A binding site that mixes lysine and arginine side chains with nonpolar ones poses a problem of balance: its charges need partners or water, while its greasy parts are best covered. The site here was of that kind, formed by helices and a loop of an ETS domain-containing protein from Endopterygota, and the binder was a nanobody (VHH) of 119 residues. Every structure and effect below was computed, and none rests on a binding measurement.

Target sequence: MPASDITSGSGQIQLWQFLLELLSDSTNATCITWEGTNGEFKLTDPDEVARRWGERKSKPNMNYDKLSRALR

Starting design: QVKLQESGGGLVQPGESLTLSCAVSVRSFSEYDLGWYRQAPGKQREMVASISDSGRTKYLDSVKGRFTVSRDNTKNTVKLQMNSLKPEDTAIYYCNADRAVPGDMEDYWGQGTQVTVSS

Predicted starting complex, target first:
Amino acid sequence: MPASDITSGSGQIQLWQFLLELLSDSTNATCITWEGTNGEFKLTDPDEVARRWGERKSKPNMNYDKLSRALR
Amino acid sequence: QVKLQESGGGLVQPGESLTLSCAVSVRSFSEYDLGWYRQAPGKQREMVASISDSGRTKYLDSVKGRFTVSRDNTKNTVKLQMNSLKPEDTAIYYCNADRAVPGDMEDYWGQGTQVTVSS
Repeated sequence: MPASDITSGSGQIQLWQFLLELLSDSTNATCITWEGTNGEFKLTDPDEVARRWGERKSKPNMNYDKLSRALR
Repeated sequence: QVKLQESGGGLVQPGESLTLSCAVSVRSFSEYDLGWYRQAPGKQREMVASISDSGRTKYLDSVKGRFTVSRDNTKNTVKLQMNSLKPEDTAIYYCNADRAVPGDMEDYWGQGTQVTVSS
């Protein structure tokens, strides 16, 4: 991993941290929201979450099929 | 141990060409999305070219028509042909391989190769 990447947290963010970031802002309920009482969540717009994840990681080939595989 | 090794960088004059190559030591290479990224001093890293596991390519607008990405699944390599190089293409170029697996996002990076286009 290039040393220059350590100056930005967005370049090394893990998927779970990204999801928590989205969930911490209730304006994102249109694509992801908490569900239940046990720290569960649901993707209200799975394609939009995958698009945002790809944008955050600069991964133009990211999609929900790949995101969902990682979430299992 | 996963290793990505770039080669082919160097110093060239404007209008010249370079070919970057990256050897990727992974199992199941064909399952990976591959990409070339670059970072110039003081700038954020940007995607230059990508080629998906199905072979679909994408390019940064400023390099379309000049750069071509390709992959060879029998040699576990990804290449970037860079034609009509300009001073603005000067950067460290990084090879990337990524794949989603159950429970994880694999995201591997090379150490980079310097490309310098003199002005």

Residues are numbered sequentially along each chain, without an antibody numbering scheme. Substitutions always refer to the binder. Each variant was built on and compared with the reference, the best design up to that point.

The first variant was K58M/A100R/P102M. In CDR2, K58 had packed on target P60 and hydrogen-bonded to its backbone; in CDR3, A100 had rested on target K66 and P102 had grazed target R69. Carrying these substitutions, the binder was predicted to bind far more weakly than the reference. No reliable pose emerged. A lost hydrogen bond, an arginine beside a lysine and an altered loop were all possible causes.

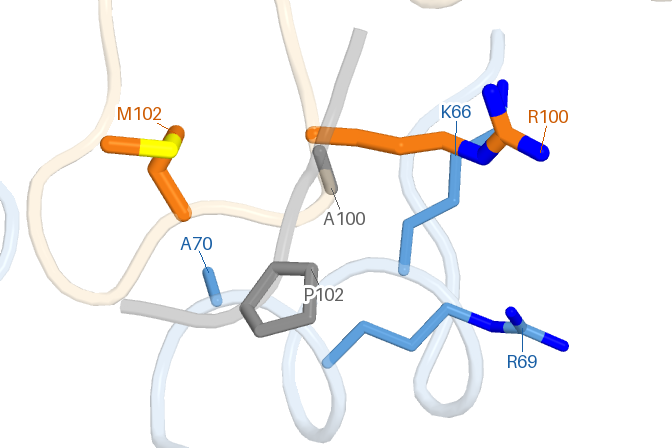
A100R and P102M near target K66, R69 and A70, with old side chains in gray, new ones in orange and target residues in blue. Throughout, dashed lines are the polar contacts of just the one model drawn; the text follows the consensus of the predictions, so the two can differ.

D98E lengthened a CDR3 side chain that had packed against target K59 and formed a salt bridge with it. The substitution was a large predicted loss for binding, and the complex could not be modelled with confidence. Since the charge was unchanged, the site probably depended on the shorter reach of aspartate.

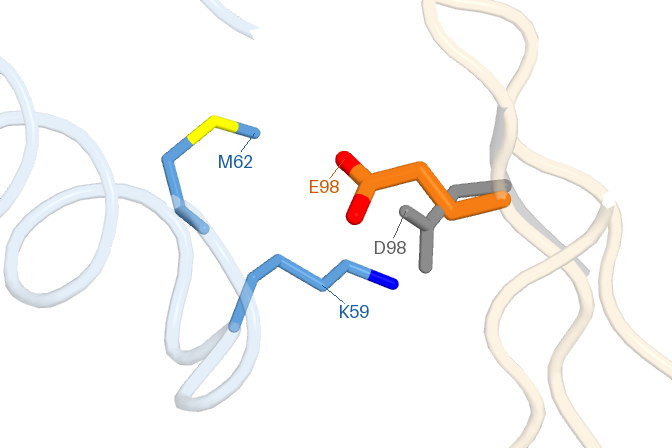
D98E with target K59 and M62.

P102L replaced the CDR3 proline that lay at the edge of target R69. The computed reading was a large loss in affinity, with no dependable pose. So marginal a contact could hardly explain this, and the proline ring may instead have held the loop in shape.

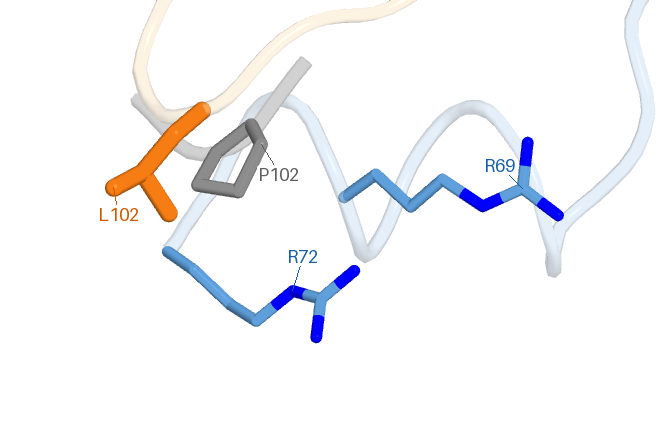
P102L with target R69 and R72.

V101I enlarged a CDR3 residue that had only brushed target R69 and A70. With it, the binder was expected to bind about as well as the reference. Isoleucine brushed the same residues, so its extra carbon apparently found little to cover.

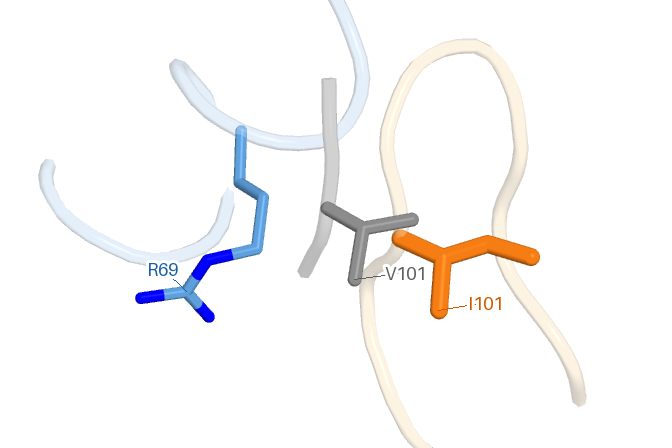
V101I beside target R69.

I51H changed a CDR2 residue in faint contact with target N61. It was a predicted gain for binding and became the reference. Histidine stayed just as peripheral, and binder D33 stopped packing on N61, so the contacts did not account for the gain.

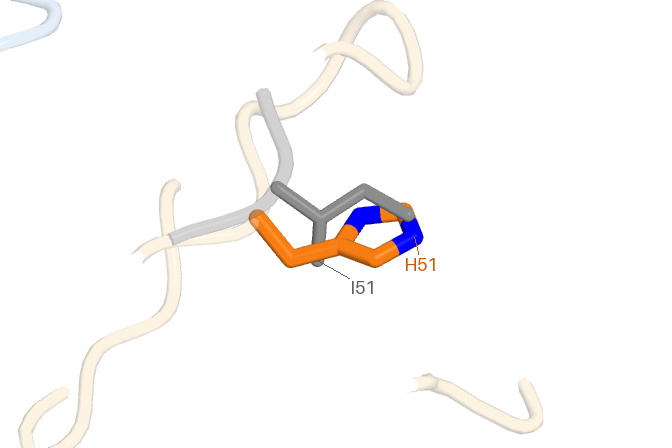
I51H, with no target residue near enough to be drawn.

D98W/V101Q/M105W altered the salt-bridge partner of target K59, the peripheral valine, and a CDR3 methionine that had packed on target W53, M62, L67 and A70. The calculation pointed to a loss in affinity. W98 lay against target K59, M62 and K66 without a salt bridge, Q101 remained marginal, and W105 no longer reached L67. The added bulk probably failed to repay the lost charge pairing, though no single substitution could be blamed.

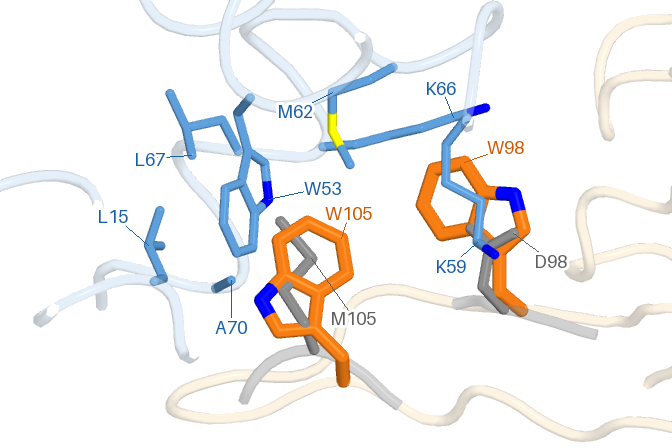
D98W and M105W among target residues including W53, K59, M62, K66 and L67.

N96S shortened a CDR3 residue that had hydrogen-bonded to target K59. The serine variant was modelled as binding much like the reference. Its hydroxyl kept the hydrogen bond, evidently standing in for the amide.

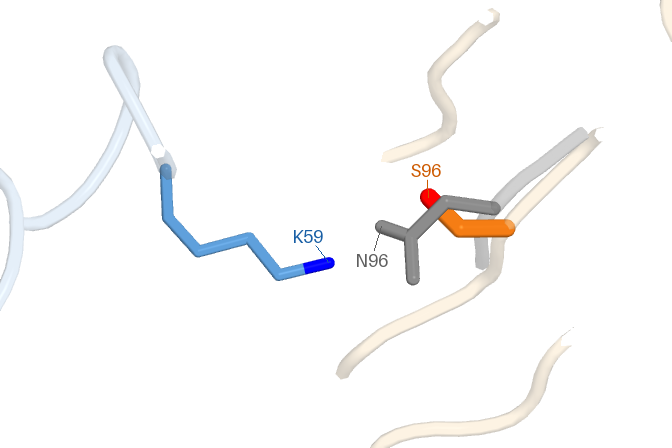
N96S beside target K59.

D107Q removed the charge from a CDR3 aspartate that had formed salt bridges with target K57 and K59. This was a large computed loss for binding, and no trustworthy pose was found. A neutral amide presumably could not offset the neighbouring positive charges as the carboxylate had.

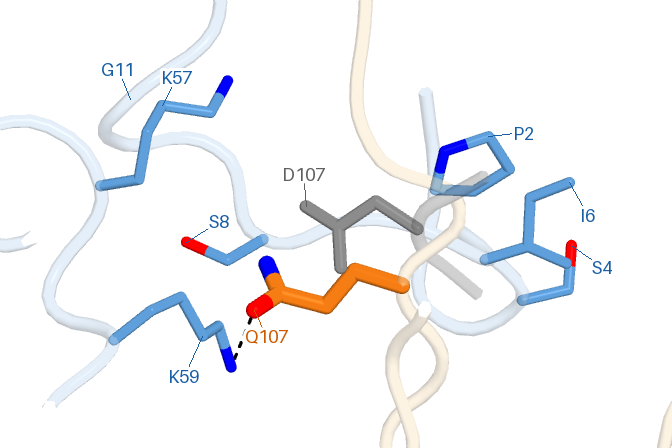
D107Q with target K57, K59 and nearby N-terminal residues, including I6.

V101Q was then made alone, at the valine skirting target R69 and A70. The prediction was no real difference in affinity. Glutamine was equally loosely engaged, which suggested a tolerant position and placed the earlier D98W/V101Q/M105W loss more likely with one or both tryptophans.

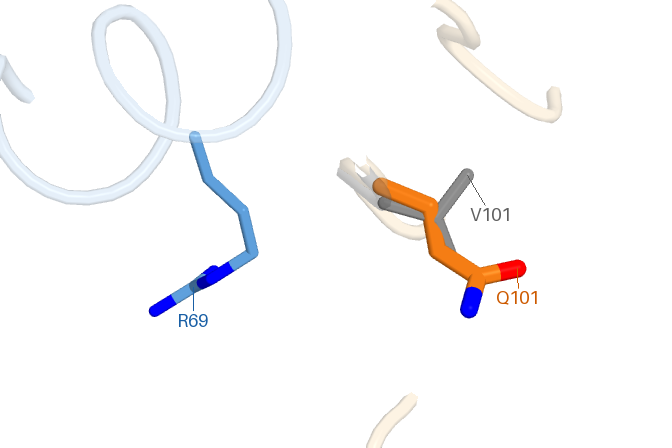
V101Q beside target R69.

A100P put a ring in place of the alanine resting on target K66. With proline there, the binder was predicted to be weaker than the reference. P100 packed on target K66, R69 and A70, but binder M105 lost touch with target L67. The constrained backbone may have traded a nonpolar contact for shallower ones.

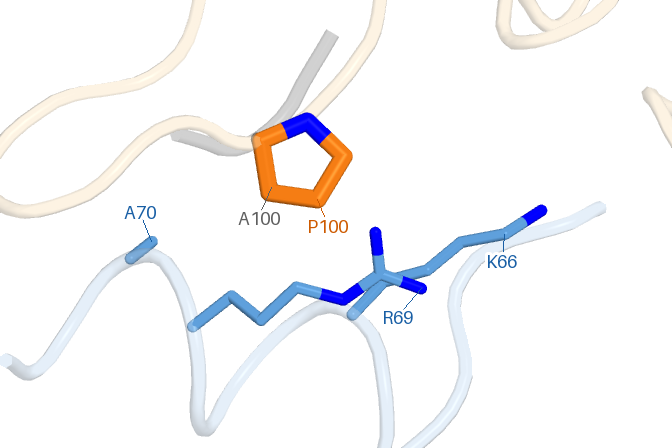
A100P with target K66, R69 and A70.

N96G removed the side chain that hydrogen-bonded to target K59. It was a modelled loss for binding. Glycine made no lasting contact with the target and may also have loosened the base of CDR3, which serine would not have done.

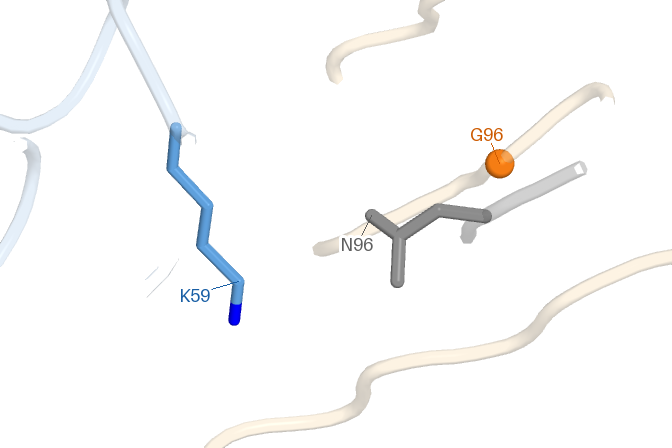
N96G near target K59.

N96S/A100M/G103S combined changes in CDR3. N96 had hydrogen-bonded to target K59, A100 had packed on target K66, and G103 had made backbone-to-backbone hydrogen bonds with target A70 and R72. The computed verdict was a gain in affinity, and this variant became the reference.

The pose shifted. M100 packed on target W53, M62, K66 and L67, while binder M105 left M62, L67 and A70 and picked up target K57. S96 now only grazed K59, S103 kept the backbone bond to A70, and binder D104 gained contacts with target Q14 and L15. A flexible methionine plausibly suited the largely nonpolar patch, but this variant alone could not apportion the credit.

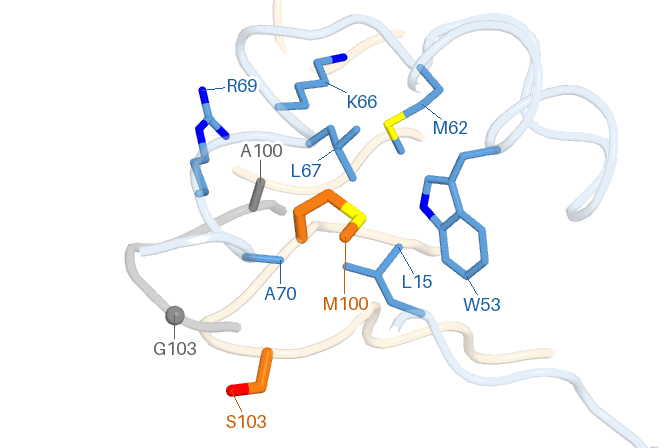
A100M and G103S with target residues including W53, M62, K66, L67 and A70.

D104M replaced the CDR3 aspartate that had packed on target Q14 and hydrogen-bonded to the backbone of target L15. Carrying it, the binder was expected to be stronger than the reference, and the substitution was kept. M104 gave up those contacts and merely brushed target A70, so new packing was no explanation. Removing a charge from beside a nonpolar surface may have helped.

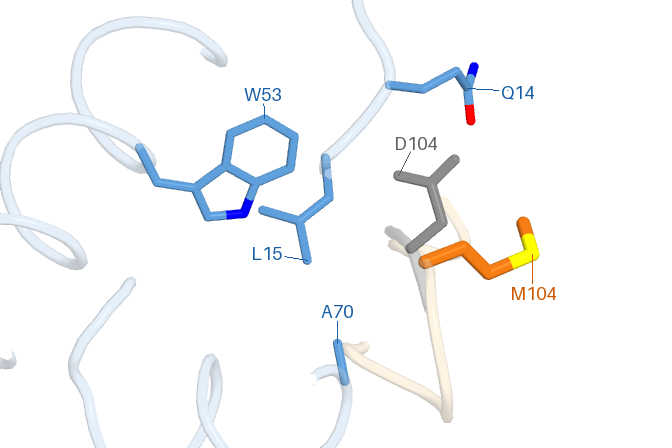
D104M with target Q14, L15, W53 and A70.

M100A restored alanine where methionine had covered target W53, M62, K66 and L67. The reversion was a large predicted loss for binding. Alanine reached only K66, and binder M105 came away from target K57 and K59. Binder K58 gained packing on target P60 and S103 gained hydrogen bonds to target R72, evidently without compensating. This isolated M100 as a major contributor in this pose, probably through burial of the nonpolar patch.

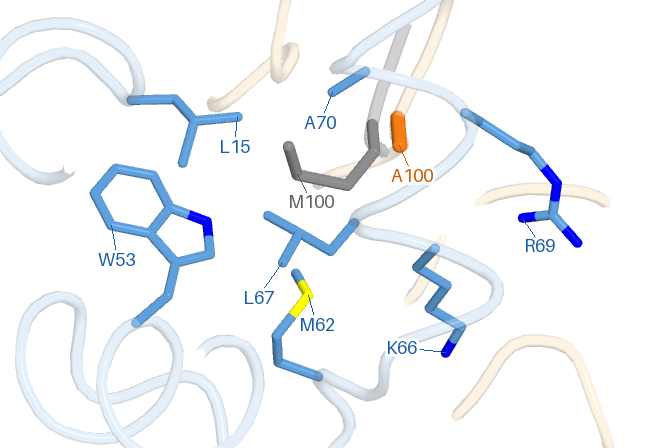
M100A with target residues including W53, M62, K66 and L67.

D53G/R56D/K58R reworked CDR2, where D53 had formed a salt bridge with target K66, R56 had made no stable contact, and K58 had hydrogen-bonded to the backbone of target P60. The models indicated a large loss in affinity. Neither G53 nor D56 engaged the target, whereas R58 kept the hydrogen bond and packed on P60. Binder S52 lost its packing on target N61, and M100 gained some on target A70. The missing salt bridge was a likely cause, though it was not tested separately.

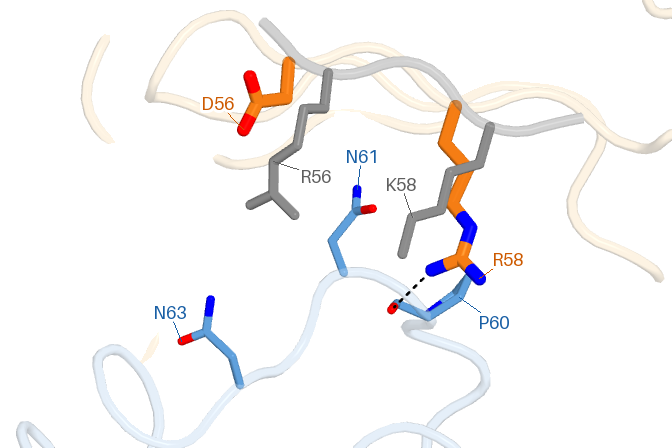
R56D and K58R with target P60, N61 and N63.

P102H exchanged the proline lying lightly against target R69 and A70. With histidine, the binder was predicted to be weaker than the reference, even though H102 hydrogen-bonded to the backbone of target R72. As with leucine, the cost probably came from losing proline's hold on the loop.

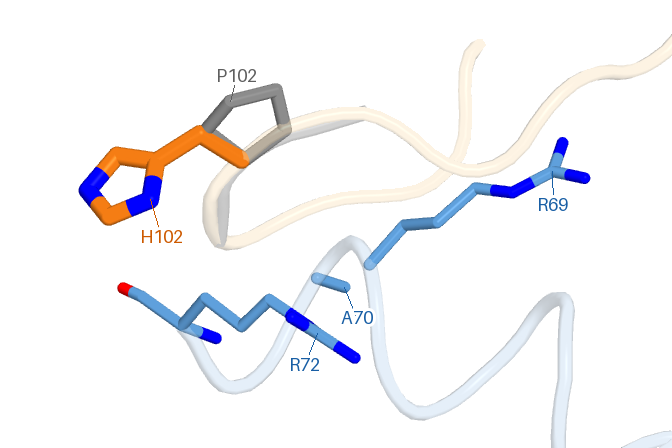
P102H with target R69, A70 and R72.

The best design overall carried I51H/N96S/A100M/G103S/D104M. It had a confidently modelled interface and was predicted to bind far better than the starting design.

Final design: QVKLQESGGGLVQPGESLTLSCAVSVRSFSEYDLGWYRQAPGKQREMVASHSDSGRTKYLDSVKGRFTVSRDNTKNTVKLQMNSLKPEDTAIYYCSADRMVPSMMEDYWGQGTQVTVSS

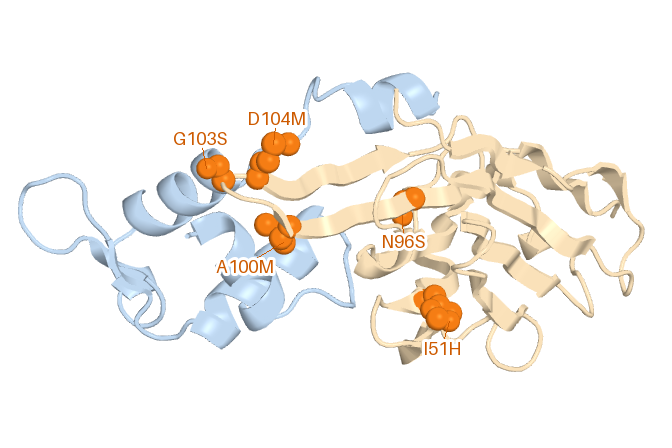
The final complex, with the target in pale blue, the binder in pale orange and the side chains changed from the start as orange spheres.

For this target, the predictions favored aspartates around a nonpolar centre: binder D98 against target K59, D107 against target K57 and K59, and D33 and D53 against target K66, with the clearest evidence for D98 and D107. The centre called for a long, flexible, nonpolar side chain, with M100 covering target W53, M62, K66 and L67 and M105 alongside. Binder Y37, M47, S50, S52 and K58 held the target loop at S58, P60 and N61, and framework residues R45, Y94 and W109 rested on the target's N-terminal helix.

The models also favored proline at binder position 102, a small polar residue at 96 and, for less clear reasons, histidine at 51 and methionine at 104, while 101 accepted each replacement tried. They argued against lengthening D98, neutralizing D107, putting glycine at 96 or alanine or proline at 100, and adding tryptophans at 98 and 105 together. Extra contacts did not by themselves signal better predicted binding when they came at the expense of a salt bridge, the nonpolar centre or the shape of the loop.